# Minibinder edits against phosphoribulokinase/uridine kinase domain-containing protein

The target is a phosphoribulokinase/uridine kinase domain-containing protein from *Tetragenococcus halophilus*.

Target sequence: MTNSKVVIVSGMGGSGKTTVVRELAKNYTNSKCLFFDDYDIDVLPSTPSLYTPIQLAVNQYDISALLEDLKMAYGSYAYLFVDFPFGYKHKSIKAIIDKVIYVKTPLDICFARRLLRDFKDETASSIKSVTEHYLNFGRPIFIDYENFVIQEADLIVDGTLDINTNIEIIKNNLL

Starting binder: SKGEEQLAEFERRRKALLAEKLAQNAQYLKDNPGVGEEEYKAFAHANYQPLKKLPAKFGLDIFS

Folding the sequences together gives this model.
């Protein structure tokens, strides 16, 4: 058994953080990945409303199932790569984190990527509607979340770069 | 404002859908009293999919 290096990869929706996690795992053979979306964290009854101030809201997400899996895997792998949107800001996981990588992608590119991913079989009317919602109230929420969760990241990478370039930057500068 | 109305509409729909899905989870447990933890987790995960997709319809997939 060895100590595991717990590496968080954060970024806004559509930033490419999940791709970074998967590609890191291909480059570090003694590793395991965990993904925030696998635990339904954002749909639990304790999930805060969008009216809750961000610095309070982050700690109201119940990440206990993800944290349990992380603790069970700890010591069995040299690296644990965790797709996790809150960086260092969730107090339930902060103490076990060794590094946070933030994948910073311009929010307009994030939005465009989400449209291509989620609306590929949708109508023009649906695309117009989601775009209006984003412009009318969504974008400021993304800005506010990003400004909070990016804080104290050990490395910020440009999510518009080629994935292999970002992996080399991470390997040379952080891991 | 229009943005305030749209945010309120989102929160109303999220709460209503969450209540519906929690009731469905509770009914599943009643109908399957011997269900194992893994089977229940798989049911709940599938049952939550419409609720996980609702933010996307409003441009609010903050975390995905």
């Amino acid at each position: 058994m060895t100590n595991s290096k717990v590496v968080i990869v954060s970024g806004m929706g559509g930033s490419g953080k999940t791709t970074v996690v998967r590609e890191l795992a291909k480059n570090y053979t003694n590793s395991k990945c965990l993904f925030f979306d696998d635990y339904d964290i954002d749909v639990l009854p304790s999930t805060p409303s969008l009216y809750t101030p961000i610095q309070l809201a982050v700690n109201q997400y119940d990440i206990s199932a993800l944290l349990e899996d992380l603790k069970m895997a700890y010591g069995s792998y040299a690296y644990l790569f965790v797709d996790f949107p809150f960086g260092y800001k969730h107090k339930s996981i902060k103490a076990i984190i060794d590094k946070v990588i933030y994948v910073k992608t311009p929010l307009d590119i994030c939005f465009a990527r989400r449209l291509l991913r989620d609306f590929k079989d949708e109508t023009a009317s649906s695309i117009k509607s989601v775009t209006e919602h984003y412009l009318n109230f969504g974008r400021p929420i993304f800005i506010d979340y990003e400004n909070f969760v990016i804080q104290e990241a050990d490395l910020i990478v440009d999510g518009t770069l080629d994935i292999n370039t970002n992996i080399e930057i991470i390997k040379n500068n952080l891991l | 404002s229009k943005g305030e109305e749209q945010l309120a509409e989102f929160e109303r729909r999220r709460k209503a859908l969450l209540a519906e899905k929690l009731a469905q989870n509770a009914q599943y447990l009643k109908d399957n009293p011997g269900v194992g933890e893994e089977e229940y987790k798989a049911f709940a995960h599938a049952n939550y999919q419409p609720l996980k997709k609702l933010p996307a319809k409003f441009g609010l997939d903050i975390f995905s």

All structures and outcomes are computed predictions of the interface, with no experiment behind them.

## 1. Positions 61 and 63

The first mutant changes D to E at position 61 and F to Y at position 63, and the predicted effect is neutral. In the binder's terminal loop, E61 gives up a salt bridge to target R117 and rests against R114. Binder Y63 keeps its largely aromatic surroundings (target F36, Y61, P85, F86 and Y145) and adds a hydrogen bond to target Y61. Loss and gain may cancel. The starting design remains the incumbent.

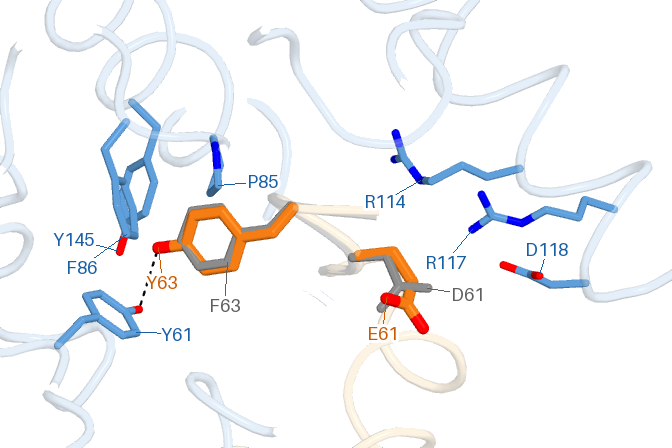
D to E at position 61 and F to Y at position 63 near target Y61, F86, R114 and R117, with old side chains gray, new ones orange and target residues blue. These views use one predicted model apiece and draw its polar contacts as dashes; the description keeps to bonds found in a majority of the models.

## 2. Positions 18 and 49

Changing L to R at position 18 and Q to N at position 49 is predicted to stabilize the complex. In the binder's first helix, L18 only grazes target V43 and P45, whereas the longer, hydrogen-donating R18 bonds to the V43 backbone. Binder R14 also gains a bond to the target P48 backbone. In the second helix, N49 loses a faint contact with target D40. The arginine is the likelier contributor, though this mutant cannot separate the edits. Both are carried forward.

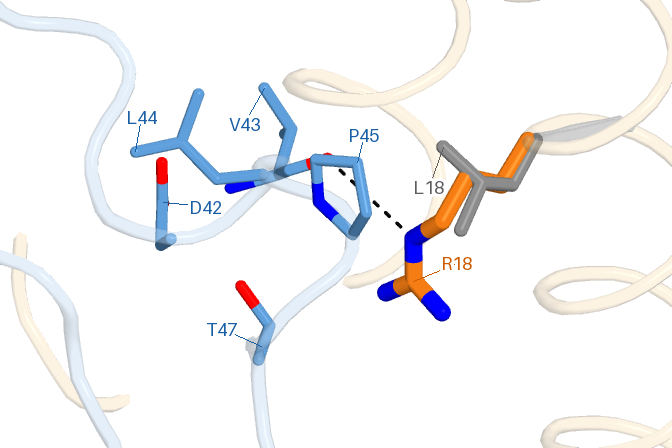
L to R at position 18, with target V43, L44 and P45.

## 3. Position 48

With Y to V at position 48, predicted stability is essentially unchanged. This second-helix residue still touches target V43 but no longer reaches D40, which binder K52 now packs against. The ring appears dispensable, and the incumbent stands.

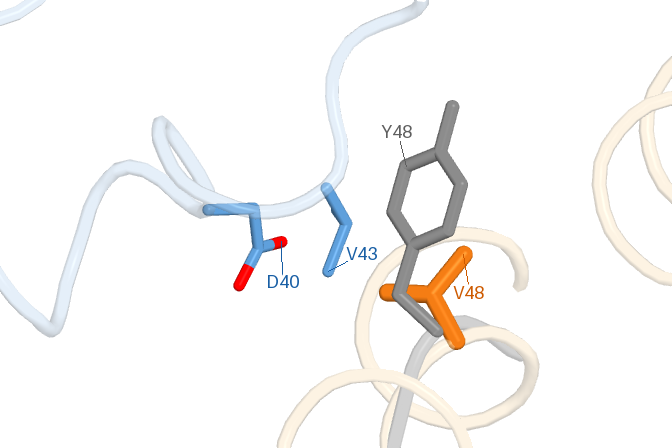
Y to V at position 48, with target D40 and V43.

## 4. Position 7

For L to W at position 7, the predicted effect is negative. Both side chains meet target L50, Y51 and F137 from the first helix, but binder Q6 loses its hydrogen bond to target N136. The bulky indole may nudge the helix without finding new partners. L7 stays.

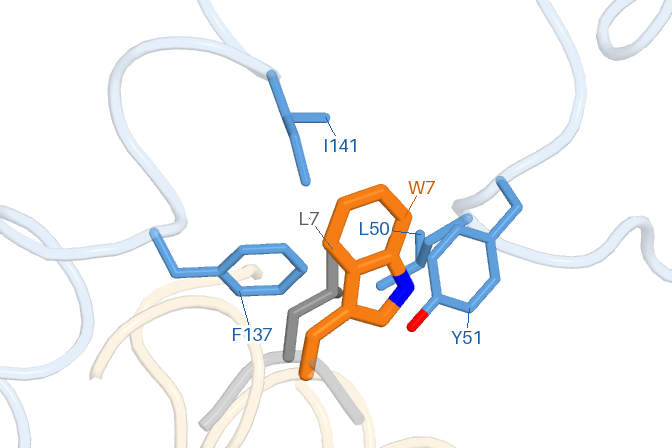
L to W at position 7, with target L50, Y51 and F137.

## 5. Positions 56 and 58

Together, A to E at position 56 and F to L at position 58 are predicted to destabilize the complex severely. Near the end of the second helix, E56 presses a negative charge against target D118, which alanine only brushes. Binder L58 keeps target H133 but loses F137. Charge repulsion and lost aromatic packing are both plausible causes, and neither edit is kept.

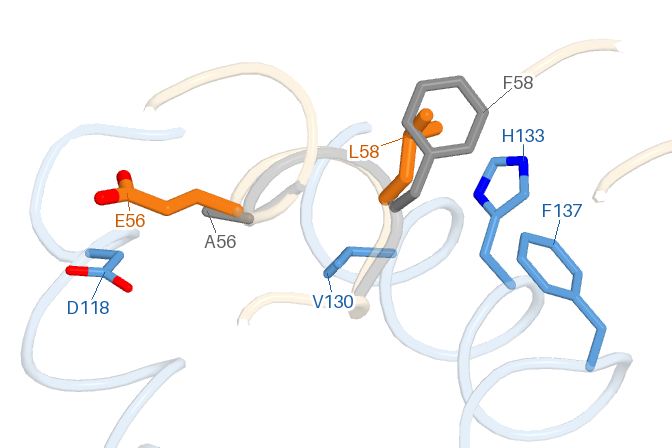
A to E at position 56 and F to L at position 58, with target D118, H133 and F137.

## 6. Position 55

P to L at position 55 has a positive predicted effect. The proline has no stable target contact, and leucine only skims target D42 and V43. Since proline interrupts helical hydrogen bonding, the benefit may come from a more regular second helix. Elsewhere, binder R18 shifts its bond from the target V43 backbone to that of P45, and binder Y48 reaches L44, although binder F58 loses F137. This mutant becomes the incumbent.

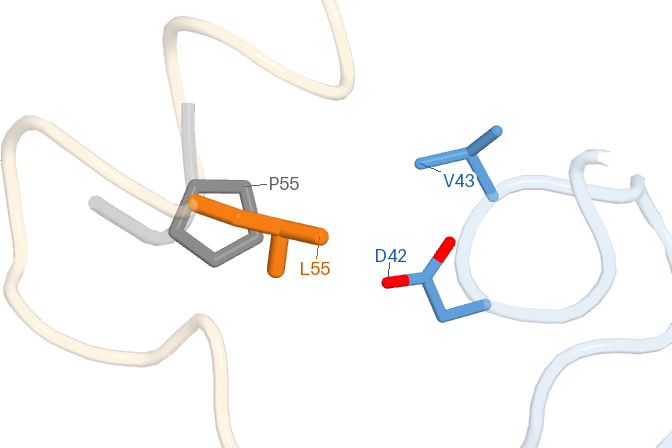
P to L at position 55, with target D42 and V43.

## 7. Positions 61 and 64

The edits D to M at position 61 and S to W at position 64 leave predicted stability about level. Binder M61 trades salt bridges with target R114 and R117 for packing, and removes a like-charge approach to D118. The terminal W64 lies against target D37 and hydrogen-bonds to D42, but binder K52 loses its links to D37 and D40. The exchanges seem to balance, and the incumbent holds.

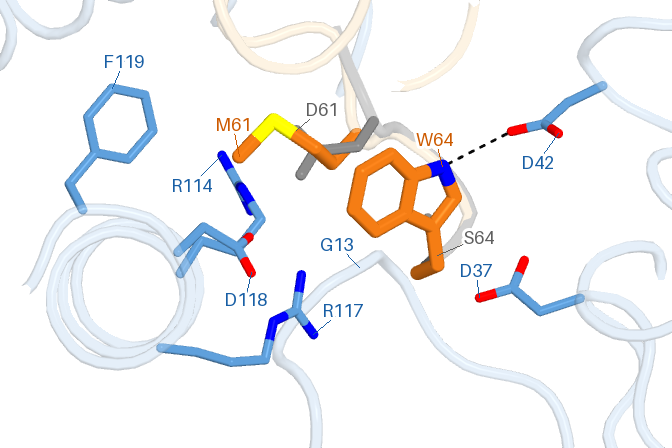
D to M at position 61 and S to W at position 64, with target D37, D42, R114 and R117.

## 8. Position 55

L to M at position 55 is predicted to be neutral. Methionine, another helix-friendly residue, turns a light touch on target D42 into firmer packing without evident benefit. Leucine is retained.

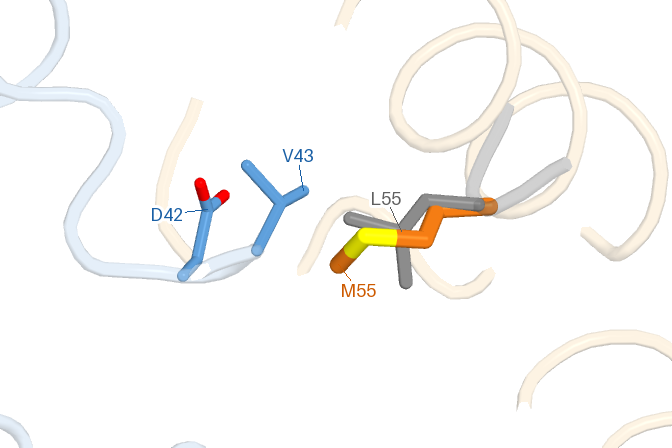
L to M at position 55, with target D42 and V43.

## 9. Positions 55 and 56

Pairing L to Y at position 55 with A to L at position 56 makes little predicted difference. Binder Y55 settles on target V43 and binder L56 on D118 and F119, while K52 loses its bond to the target D37 backbone. Uncharged bulk seems tolerated at 56, hinting that charge mattered in mutant 5. Neither edit is adopted.

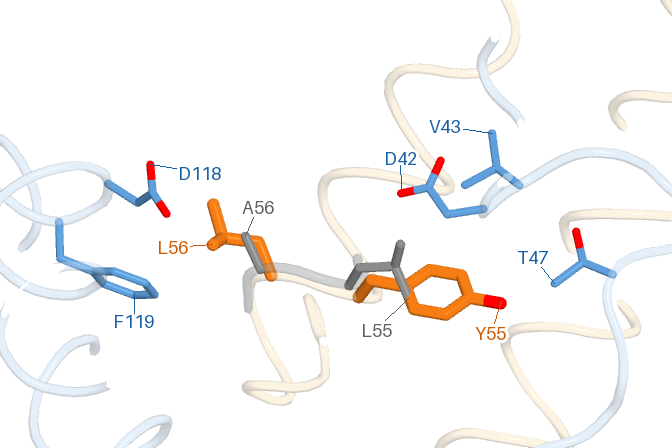
L to Y at position 55 and A to L at position 56, with target V43, D118 and F119.

## 10. Position 55

The predicted effect of L to H at position 55 is negligible. Histidine, like leucine, only skirts target D42 and V43. Such tolerance suggests that removing proline matters more than the choice of replacement. The incumbent is unchanged.

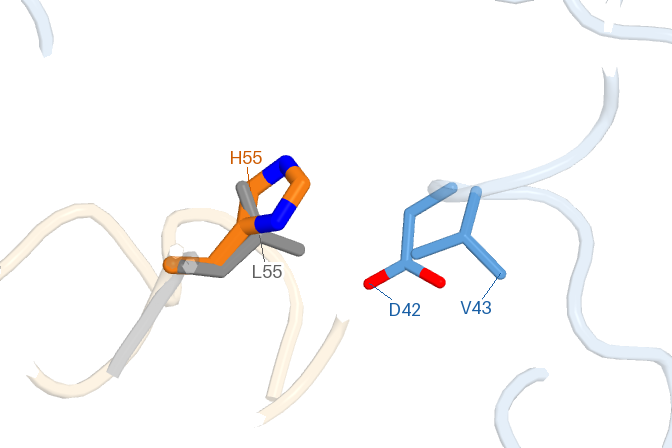
L to H at position 55, with target D42 and V43.

## 11. Positions 11 and 48

E to L at position 11, combined with Y to W at position 48, is predicted to leave the complex about as stable. In the first helix, L11 cannot make glutamate's hydrogen bond to the target L50 backbone and has only slight contact with L50 and Y51. Binder W48 covers the same target residues as tyrosine: D40, V43 and L44. Both edits are dropped.

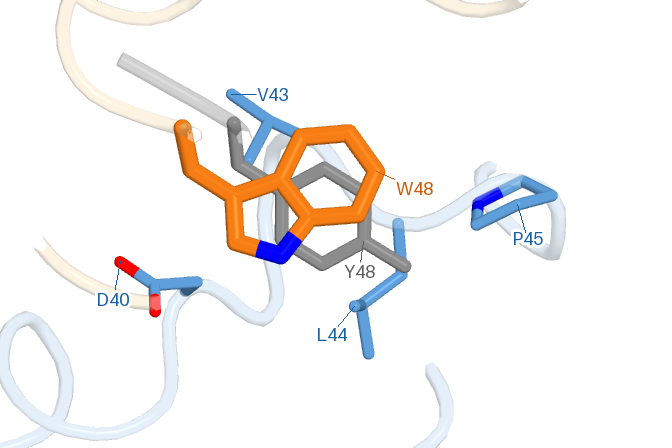
Y to W at position 48, with target D40, V43 and L44.

## 12. Positions 51 and 58

With L to P at position 51 and F to M at position 58, the predicted effect is strongly negative. Binder P51 still touches target V43 and binder M58 still touches H133, so these contacts explain little. Proline may distort the second helix, consistent with binder K52 losing its bond to the target D37 backbone. Loss of the ring at 58 could also contribute. The incumbent stays.

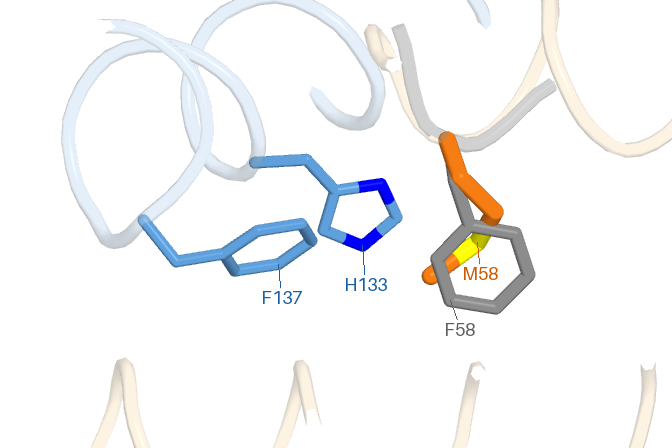
F to M at position 58, with target H133 and F137.

## 13. Position 2

K to R at position 2 has no appreciable predicted effect. At the start of the first helix, either basic side chain makes only glancing contact with target N136. Lysine remains.

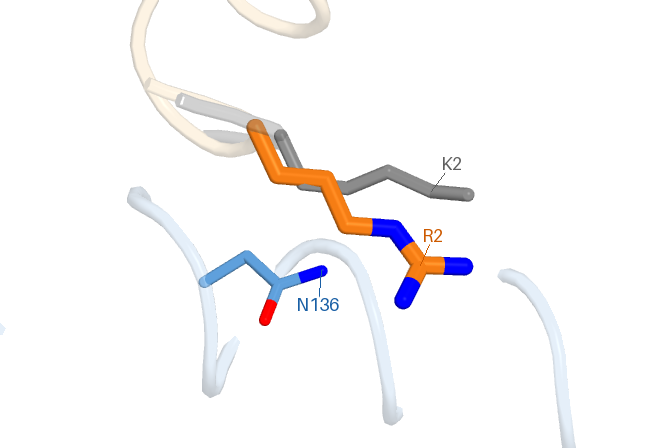
K to R at position 2, with target N136.

## 14. Position 49

Reverting N to Q at position 49 is neutral in the prediction. Glutamine restores the faint contact with target D40, and binder K52 gains a salt bridge to D42. This indifference points to R18 as the source of the gain in mutant 2. The incumbent keeps N49.

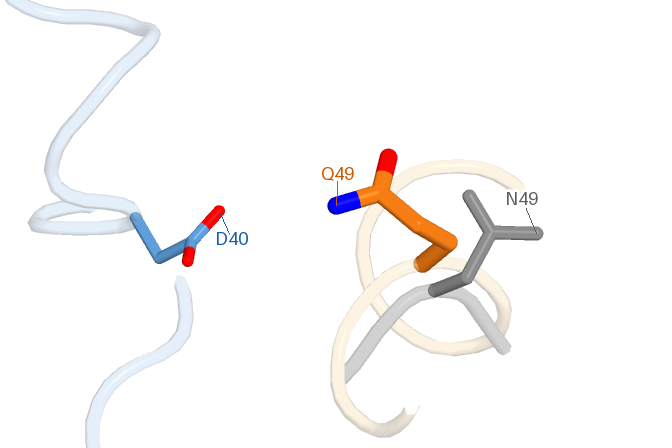
N to Q at position 49, with target D40.

## 15. Position 59

G to A at position 59 is predicted to stabilize the complex. In the loop after the second helix, glycine has only marginal contacts, whereas alanine's methyl group nestles against target H133 and Y134. It probably fills a small gap and may also stiffen the loop. The gain comes despite binder L7 losing target L50 and Y51. This mutant is the new incumbent.

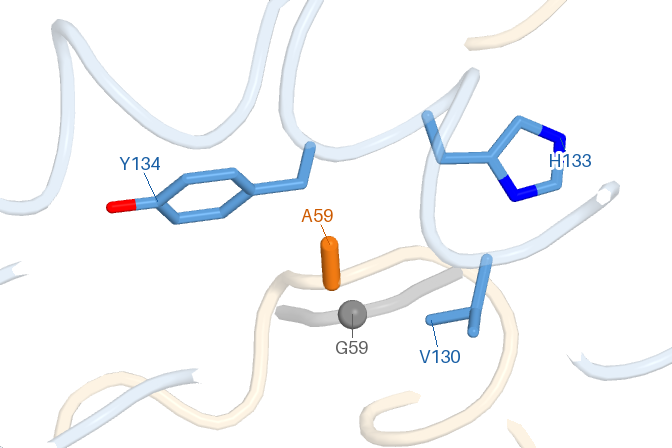
G to A at position 59, with target V130, H133 and Y134.

## 16. Positions 6 and 48

Q to H at position 6 with Y to Q at position 48 is predicted to destabilize the complex greatly. Binder H6 still lies against target H133 and F137 but lacks the hydrogen bond to N136, also lost in mutant 4. Binder Q48 keeps target D40 and V43, though its polar amide may suit V43 less than Y, V or W do. Binder R18 and K57 lose bonds to the target backbone as well. Neither edit can be singled out, and both are discarded.

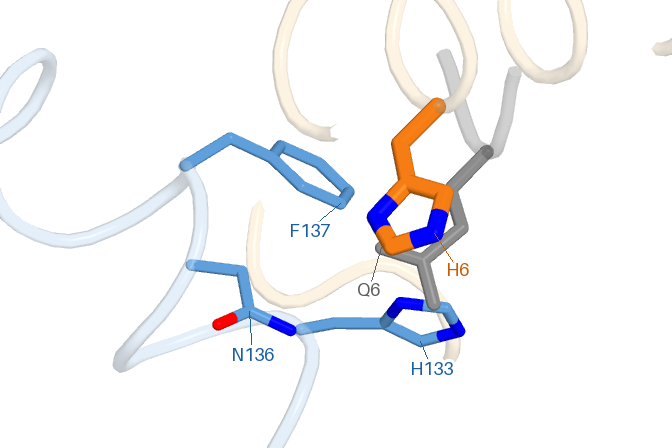
Q to H at position 6, with target H133, N136 and F137.

## Final design

The best design is mutant 15, which carries R18, N49, L55 and A59. Its interface is predicted with confidence, and its complex is predicted to be far more stable than the starting one.

Final binder: SKGEEQLAEFERRRKALRAEKLAQNAQYLKDNPGVGEEEYKAFAHANYNPLKKLLAKFALDIFS

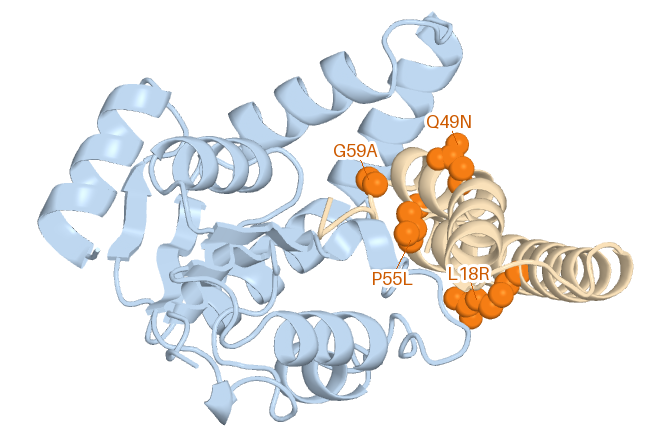
The final complex, with the target pale blue, the binder pale orange and side chains that differ from the start as orange spheres.

## What the target wants

The predictions favor a binder whose terminal loop sets hydrophobic side chains into the target: I62 against target I141, F142 and Y145, and an aromatic residue at 63 among target F36, Y61, F86 and Y145. Around target H133, Y134 and F137, they favor binder alanine at 59 and leucines at 7 and 60, and probably phenylalanine at 58. Binder Q6, bonded to target N136, also seems worth keeping.

Along target D37 to P45, the favored pattern is arginine at binder position 18 reaching the backbone, H45 and K52 engaging target D40, and hydrophobic packing from 48 and 51 on V43. Position 55 accepts varied replacements for proline.

The predictions argue against proline in the second helix and tryptophan at 7. Less certainly, because they were tried only in pairs, they disfavor an acid at 56 beside target D118, a nonaromatic residue at 58, histidine at 6 and glutamine at 48.